Interviewer: The target is a HotDog ACOT-type domain-containing protein.

Target sequence: MRQPGDISFRTRKWVKPEDLNANGTLFGGSLLRWIDEEAAIYAIVQLGNRRAVTKYMSEIEFVSSAVEGDLIEMGLTATRFGRTSLTMRAQVRNMITRELILSIDKIVFVSLDENGEPVPHGYTEITYDRDRIPAPTSPRRPQL

Starting binder: GKEFLEQFTQKNSQLFELGKGLAMVFIEGNRLIIYYLPDVSKPSGLKIFDTPIPDPEKLKELKNKKWTKEEIEELIKKLEENAED

Here is the predicted structure of the unmutated complex.
């Protein structure tokens, strides 16, 4: 059983030539986009709301670079449940050496209603399952 | 510094020098995005604000807006105060 606040590094990326800046290091824009996508998935699971969107990122620490061929891993965990928001933290590190590449102290997602307005989500603690996402409406036949 | 933010450069962005800091403001899809570096000598201080603009008329207005430095300073202050509501 994982402890509250512990980061599980669930996502891995192989740094490819198209991910690099002109100086041959992992482009910060690519890295932040990957993190935002992982954070969005995590927020959907935690808030049970597919309309959850990024609101804010702060305390972004660029610690080291990655280069072509590096294997990197990313992980996130919730740190605060607000009324309409979820705050999480993220780390990205070299998978092999465990050297920290980037950390983000706060990534804030907001739960939105169908009109795009913030809406209370009602949660106060992390789930480690998919128990908050409503089952999708199924067609009459199963889909693969 | 300024070179650091260039790796995040977006078409039609607006750039503002705010004291020791730098802000880059742009629209992506239906979202108003601000990259704010409070001190250009310290890239680890980067903050990113991402505000959805669901009203299409407001979005069109913002796409054509020329921001002032004072407007951006006030917007950043407001967004930061409400970040974790």
């Amino acid at each position: 059983m994982r402890q509250p606040g512990d980061i599980s590094f669930r996502t891995r990326k192989w740094v490819k030539p198209e991910d690099l800046n002109a100086n041959g290091t992992l482009f910060g824009g690519s890295l932040l986009r990957w993190i935002d996508e992982e954070a969005a998935i995590y927020a959907i699971v935690q808030l049970g709301n597919r309309r959850a969107v990024t609101k804010y990122m702060s305390e972004i620490e660029f610690v080291s670079s990655a280069v072509e061929g590096d294997l990197i891993e990313m992980g996130l965990t919730a740190t605060r449940f607000g009324r309409t928001s979820l705050t999480m933290r993220a780390q990205v590190r070299n998978m092999i050496t465990r050297e920290l590449i980037l950390s983000i102290d706060k990534i804030v997602f907001v739960s939105l209603d169908e009109n795009g307005e913030p809406v209370p989500h009602g949660y106060t603690e992390i789930t480690y399952d998919r128990d908050r996402i409503p089952a999708p409406t199924s067609p009459r036949r199963p889909q693969l | 510094g300024k070179e650091f933010l260039e790796q995040f450069t977006q078409k039609n962005s607006q750039l503002f020098e705010l004291g020791k800091g730098l802000a880059m403001v742009f629209i992506e899809g239906n979202r108003l995005i601000i990259y704010y570096l409070p001190d250009v000598s310290k890239p680890s201080g980067l903050k990113i604000f991402d505000t959805p603009i669901p009203d299409p008329e407001k979005l069109k207005e913002l796409k054509n807006k020329k921001w002032t430095k004072e407007e951006i300073e006030e917007l950043i202050k407001k967004l930061e105060e409400n970040a974790e509501d």

Designer: Every structure and effect here is predicted, and none comes from measurement.

Interviewer: Binder E80 hydrogen-bonds to target Y56, while binder E84 engages target R80, S85, T87 and K106. How would E80→L with E84→A change engagement?

Designer: Predicted engagement weakens. Neither replacement keeps a steady contact, and binder D85 loses its salt bridge to target R83. The binder's tail probably loosens, though either mutation could be responsible.

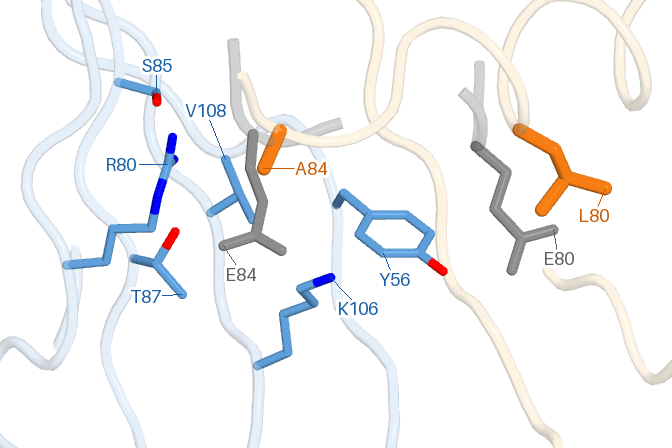
E80→L and E84→A, with old side chains gray, new ones orange, and target residues including Y56 and K106 blue. Each close-up shows one of several predicted models, with close polar atoms joined by dashes; the description keeps to bonds found in a majority of the models.

Interviewer: Binder loop residue L46 rests against target I60. Does L46→H gain or lose affinity?

Designer: It loses a great deal of predicted affinity, and the binder has no reliable placement. Histidine is probably too polar for this hydrophobic spot.

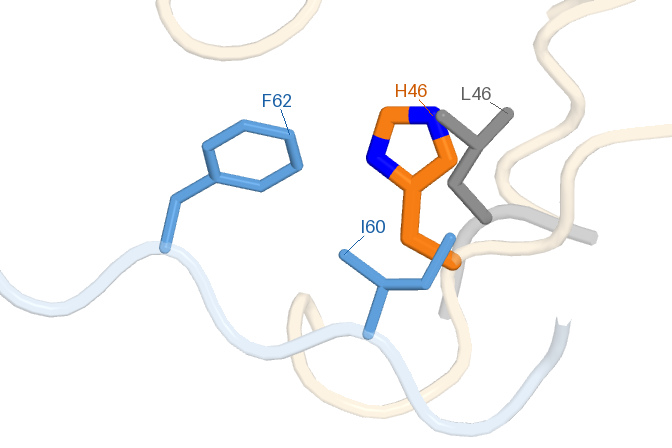
L46→H beside target I60 and F62.

Interviewer: Binder F4, in the first helix, touches target F62, and binder strand residue I48 touches target M57 and I60. What's the likely effect of F4→L with I48→V?

Designer: Likely a loss in binding. Both side chains shrink, which may reduce hydrophobic contact, but the complex is too uncertain to show it.

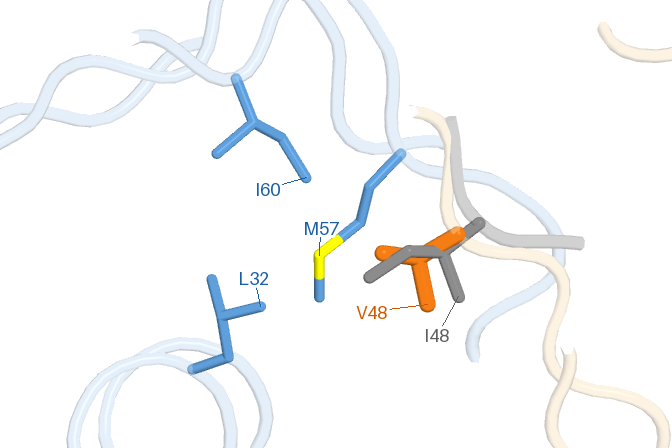
I48→V near target L32, M57 and I60.

Interviewer: Does I48→V alone retain, exceed or fall short of the parent's binding?

Designer: It is predicted to fall short. Valine keeps the backbone hydrogen bond and packing with target M57 but, one carbon smaller, apparently cannot reach I60.

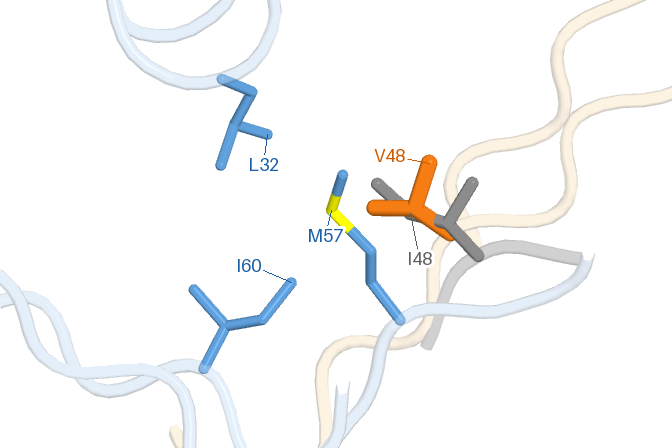
I48→V with target L32, M57 and I60.

Interviewer: Binder strand residue R31 touches target V53 and bonds to the T54 backbone. Any penalty from R31→W together with I48→L, beside target M57 and I60?

Designer: Yes, a large predicted penalty, with no dependable docking. Tryptophan's bulk or leucine's different branching might fit poorly, but I can't separate them.

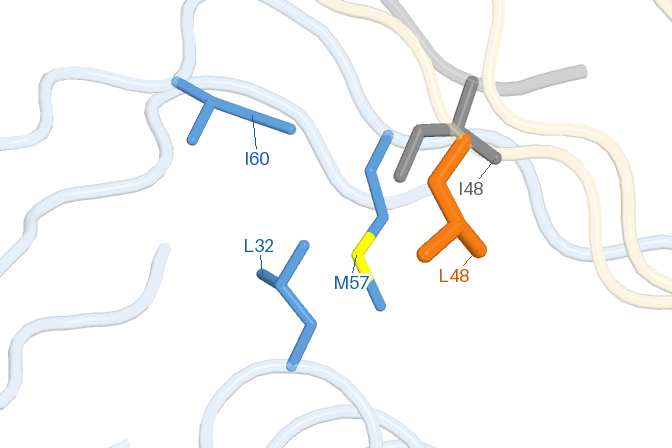
I48→L near target L32, M57 and I60.

Interviewer: Back at the leucine against target I60, how would L46→F change engagement?

Designer: It strengthens predicted engagement, so this candidate becomes the parent. Phenylalanine still contacts target I60, and its backbone now hydrogen-bonds to those of E59 and I60. The larger nonpolar ring probably seats the loop better.

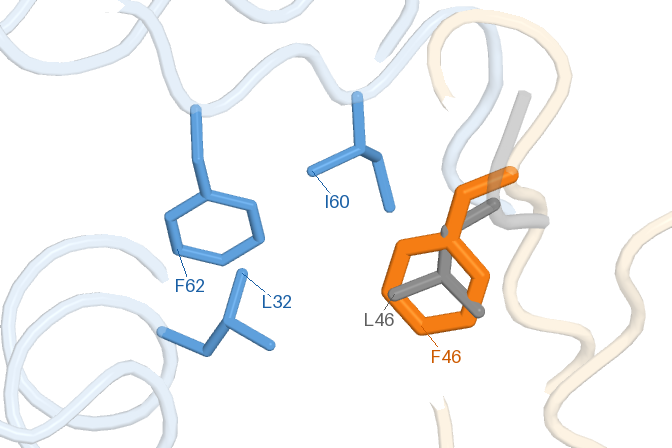
L46→F among target L32, I60 and F62.

Interviewer: In the binder's tail, N82 bonds through its backbone to target K55. Does N82→D gain or lose affinity?

Designer: It loses computed affinity. That bond survives, while binder S44 loses contact with target E61 and binder F46 loses a backbone bond. The local contacts don't explain the loss.

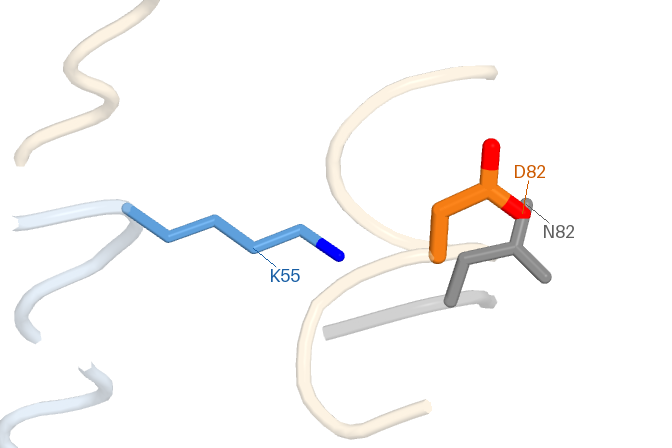
N82→D beside target K55.

Interviewer: What's the likely effect of pairing N82→D with F46→H, replacing the ring against target I60?

Designer: Likely a large loss, with no trustworthy bound arrangement. It does worse than N82→D alone, again suggesting that histidine suits this hydrophobic patch poorly.

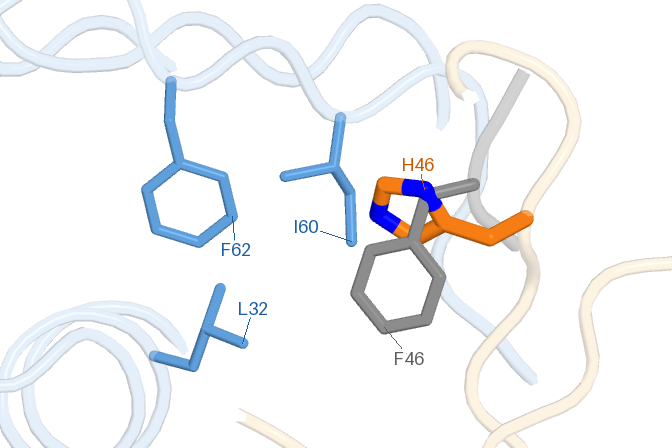
F46→H among target L32, I60 and F62.

Interviewer: Binder helix residue Q7 grazes target F27 and G28. The binder's terminal D85 forms a salt bridge with target R83 and backbone bonds with T84 and S85. How does Q7→M with D85→Y compare with the parent?

Designer: Its predicted binding falls far short. Methionine settles on target G28, G29 and L32, but binder F8 loses those same contacts. Tyrosine gives up the aspartate's bonds. Either a displaced F8 or a released tail could explain it.

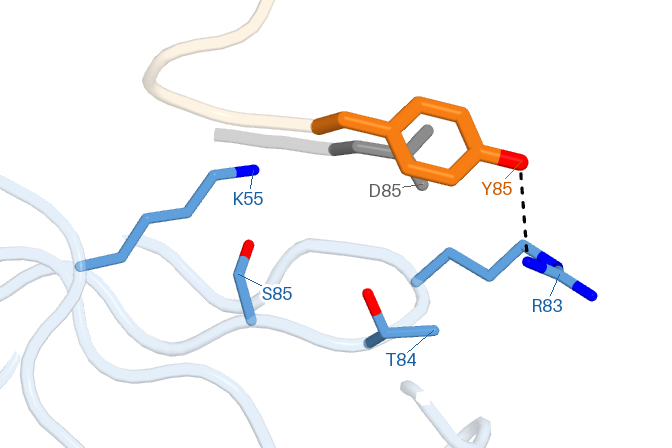
D85→Y near target R83, T84 and S85.

Interviewer: Binder strand residue K47 hydrogen-bonds to target Y56 and lies against Y56 and S58. Any penalty from K47→Q?

Designer: Yes, a predicted penalty. Glutamine keeps those contacts, but neighboring binder F46 loses its backbone bonds to target E59 and I60, so the cost may be indirect.

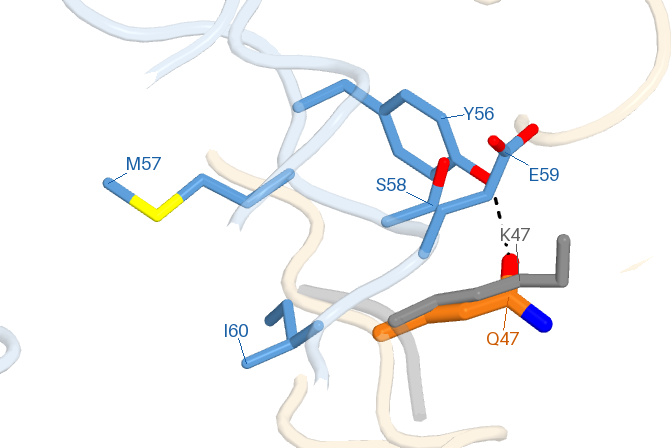
K47→Q along target Y56 to I60.

Interviewer: Binder loop residue S44 touches target E61, and binder E80 now only brushes target Y56. How would S44→T with E80→D change engagement?

Designer: Modelled engagement weakens. Aspartate remains marginal, threonine leaves target E61, and binder F46 loses its backbone bonds. A shifted loop is a plausible cause, though neither mutation is isolated.

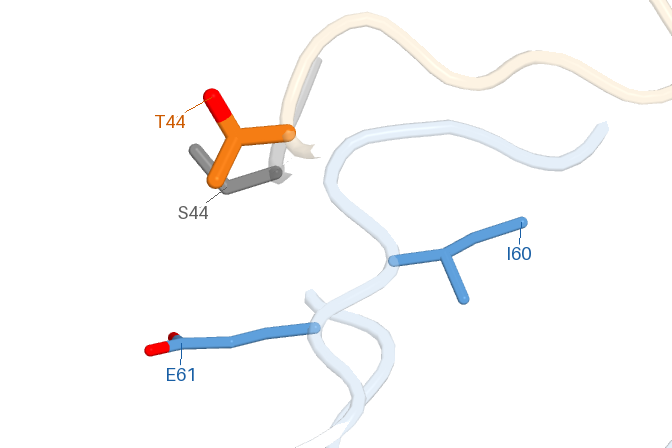
S44→T beside target I60 and E61.

Interviewer: Binder tail residue A83 lies against target Y56, as does binder K47. Does K47→Q with A83→I gain or lose affinity?

Designer: It gains predicted affinity, and both mutations carry forward. Glutamine keeps lysine's contacts, while isoleucine holds target Y56, reaches V108 and makes a backbone bond to K55. Since K47→Q alone is unfavorable, the gain points to A83→I, probably through fuller hydrophobic packing.

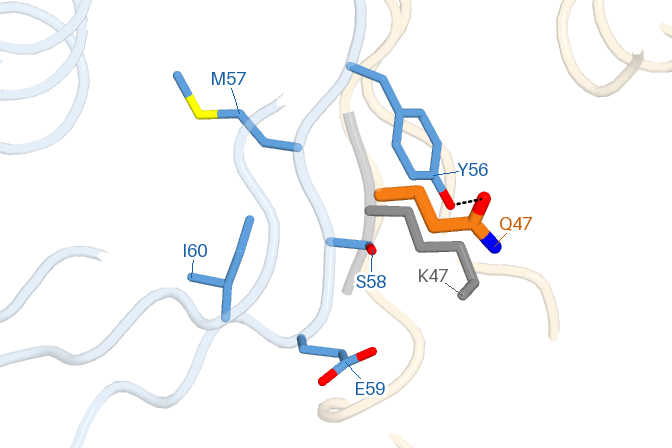
K47→Q beside target Y56 and S58.

Interviewer: Binder Q47 bonds to target Y56. Binder E84 bonds to target R80, S85 and T87 and forms a salt bridge with K106. What's the likely effect of Q47→W with E84→T?

Designer: Likely a large loss. Tryptophan still lies on target Y56 and S58 but lacks the hydrogen bond, and threonine makes no lasting contact. It may be too short for this site.

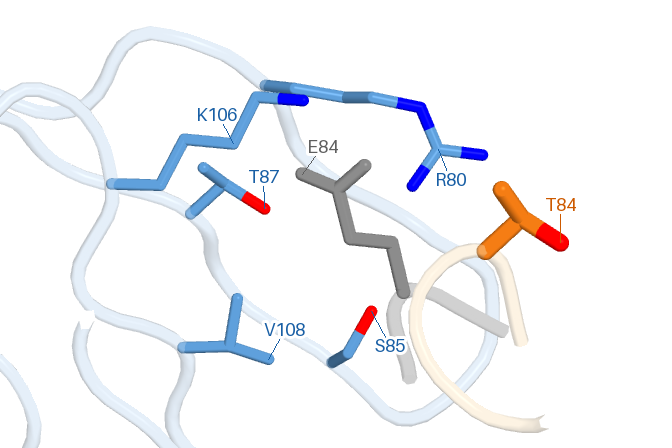
E84→T near target R80, T87 and K106.

Interviewer: Binder I48 contacts target M57 and I60, and binder I83 contacts target Y56 and V108. Does I48→M with I83→Y retain, exceed or fall short of the parent's binding?

Designer: It is expected to fall far short. Methionine loses target I60, and tyrosine gives up V108 and the K55 bond while bonding to K106. Both sites may prefer isoleucine's compact, branched shape.

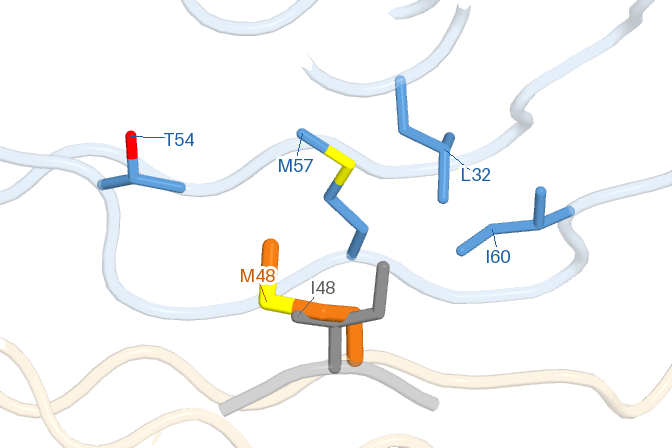
I48→M among target L32, M57 and I60.

Interviewer: Any penalty from Q47→M with E84→S, replacing the partners of target Y56 and K106?

Designer: Yes, a heavy predicted one. Methionine packs without the hydrogen bond, serine only skims target R80 and S85, and binder I83 loses target V108. A small residue at binder position 84 may leave the tail poorly supported.

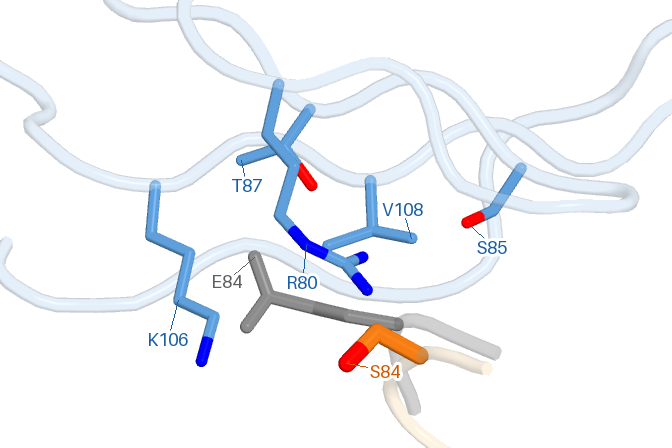
E84→S near target R80, S85 and K106.

Interviewer: How would F46→W, against target I60, and E84→Q, between target R80 and K106, together change engagement?

Designer: Predicted engagement weakens sharply. Tryptophan makes only glancing contact along target M57 to I60, and glutamine hardly reaches R80. The ring may be too bulky, and glutamine cannot form the salt bridge and adds no packing in return.

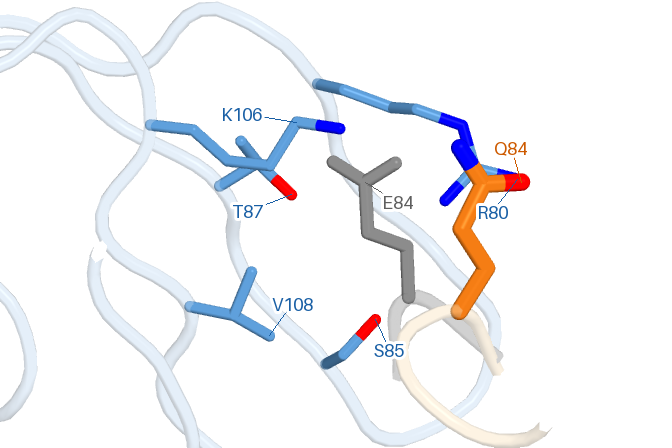
E84→Q near target R80, T87 and K106.

Interviewer: Binder Q7 lightly touches target F27, G28, G29 and F62. Does Q7→Y with E84→H, again at the K106 salt bridge, gain or lose affinity?

Designer: It loses modelled affinity. Tyrosine covers target G28, L32 and F62, but binder F8 loses target L32. Histidine keeps only packing against target K106. The new helix contacts apparently don't offset the losses.

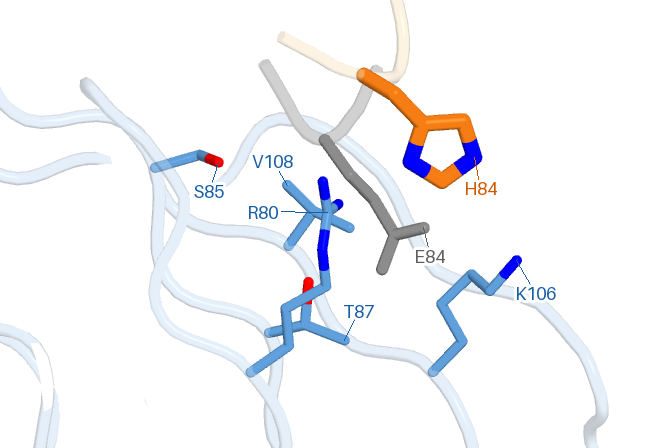
E84→H near target R80, K106 and V108.

Interviewer: Binder I48 still touches target M57 and I60. What's the likely effect of I48→V in this parent?

Designer: Likely a loss again. Only the contact with target I60 disappears, which supports the idea that isoleucine's extra reach matters.

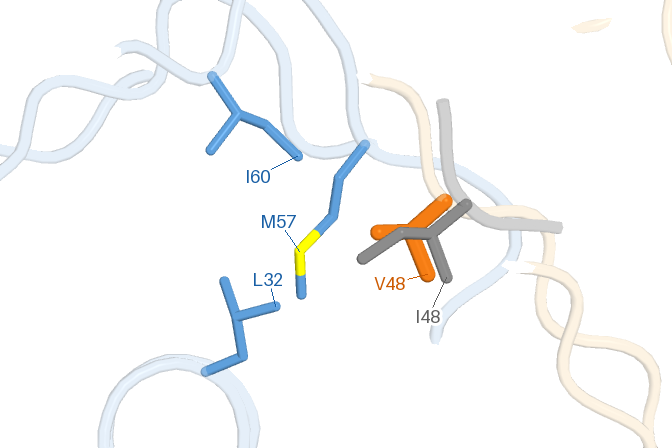
I48→V beside target L32, M57 and I60.

Interviewer: Binder strand residue D50 touches target T54, pairs with the K55 backbone and sits near the like-charged D36. Binder E84 still engages target R80, S85, T87 and K106. How does D50→P with E84→F compare with the parent?

Designer: It exceeds the parent's predicted binding, and both mutations stay. Proline loses the backbone bond but still rests on target T54 and K55, and binder R31 now forms a salt bridge with target D36. Phenylalanine lies against target Y56, K106 and V108 and keeps the backbone bonds to R80 and S85. Relieved repulsion may help, and aromatic packing may replace the lost salt bridge, but neither mutation is isolated.

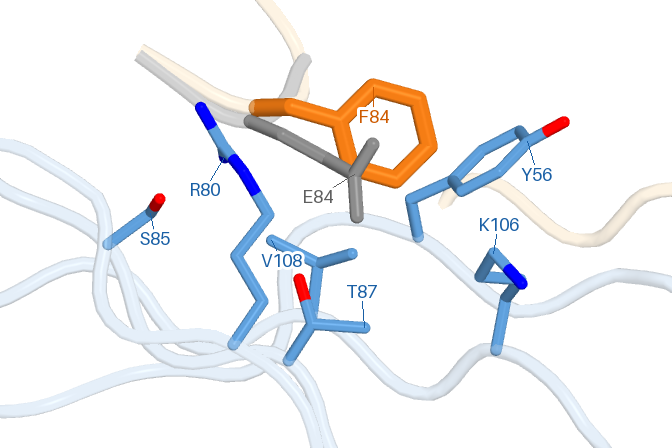
E84→F among target Y56, R80, K106 and V108.

Interviewer: Which candidate is best overall?

Designer: This last one, carrying L46→F, K47→Q, D50→P, A83→I and E84→F. It is predicted to bind far better than the start, with a confidently modelled interface.

Final binder: GKEFLEQFTQKNSQLFELGKGLAMVFIEGNRLIIYYLPDVSKPSGFQIFPTPIPDPEKLKELKNKKWTKEEIEELIKKLEENIFD

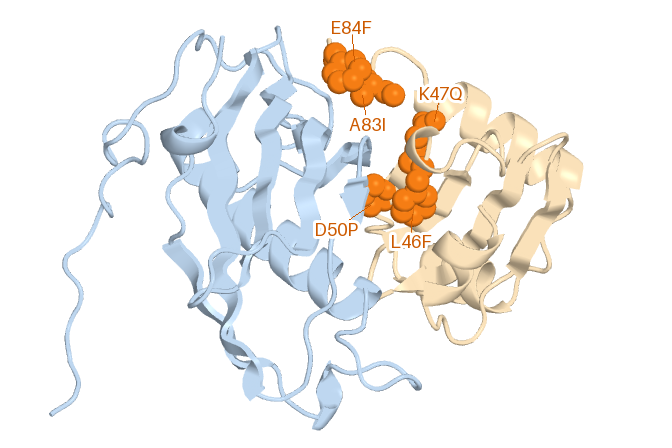
The final complex, with the target pale blue, the binder pale orange and mutated side chains as orange spheres.

Interviewer: What does this target want from a binder?

Designer: The predictions favor a binder strand paired with the target backbone at M57, supported by well-fitted hydrophobic side chains. That means phenylalanine at binder 46 against target I60, and isoleucine at binder 48 spanning target L32, M57 and I60. Binder F4 and F8 cover target F62, while binder Q47 and F49 meet target Y56. Near target D36, the favored combination is a positive binder R31 and an uncharged position 50.

In the binder's tail, they favor isoleucine at 83 and phenylalanine at 84, both against target Y56 and V108. Binder D85 supplies a negative charge for target R83 and backbone bonds to T84 and S85.

They disfavor histidine at binder 46, valine at 48 and aspartate at 82. Candidates with tryptophan at 46, tyrosine at 83 or 85, or small or neutral polar residues at 84 also fare worse, though that evidence comes only from paired mutations.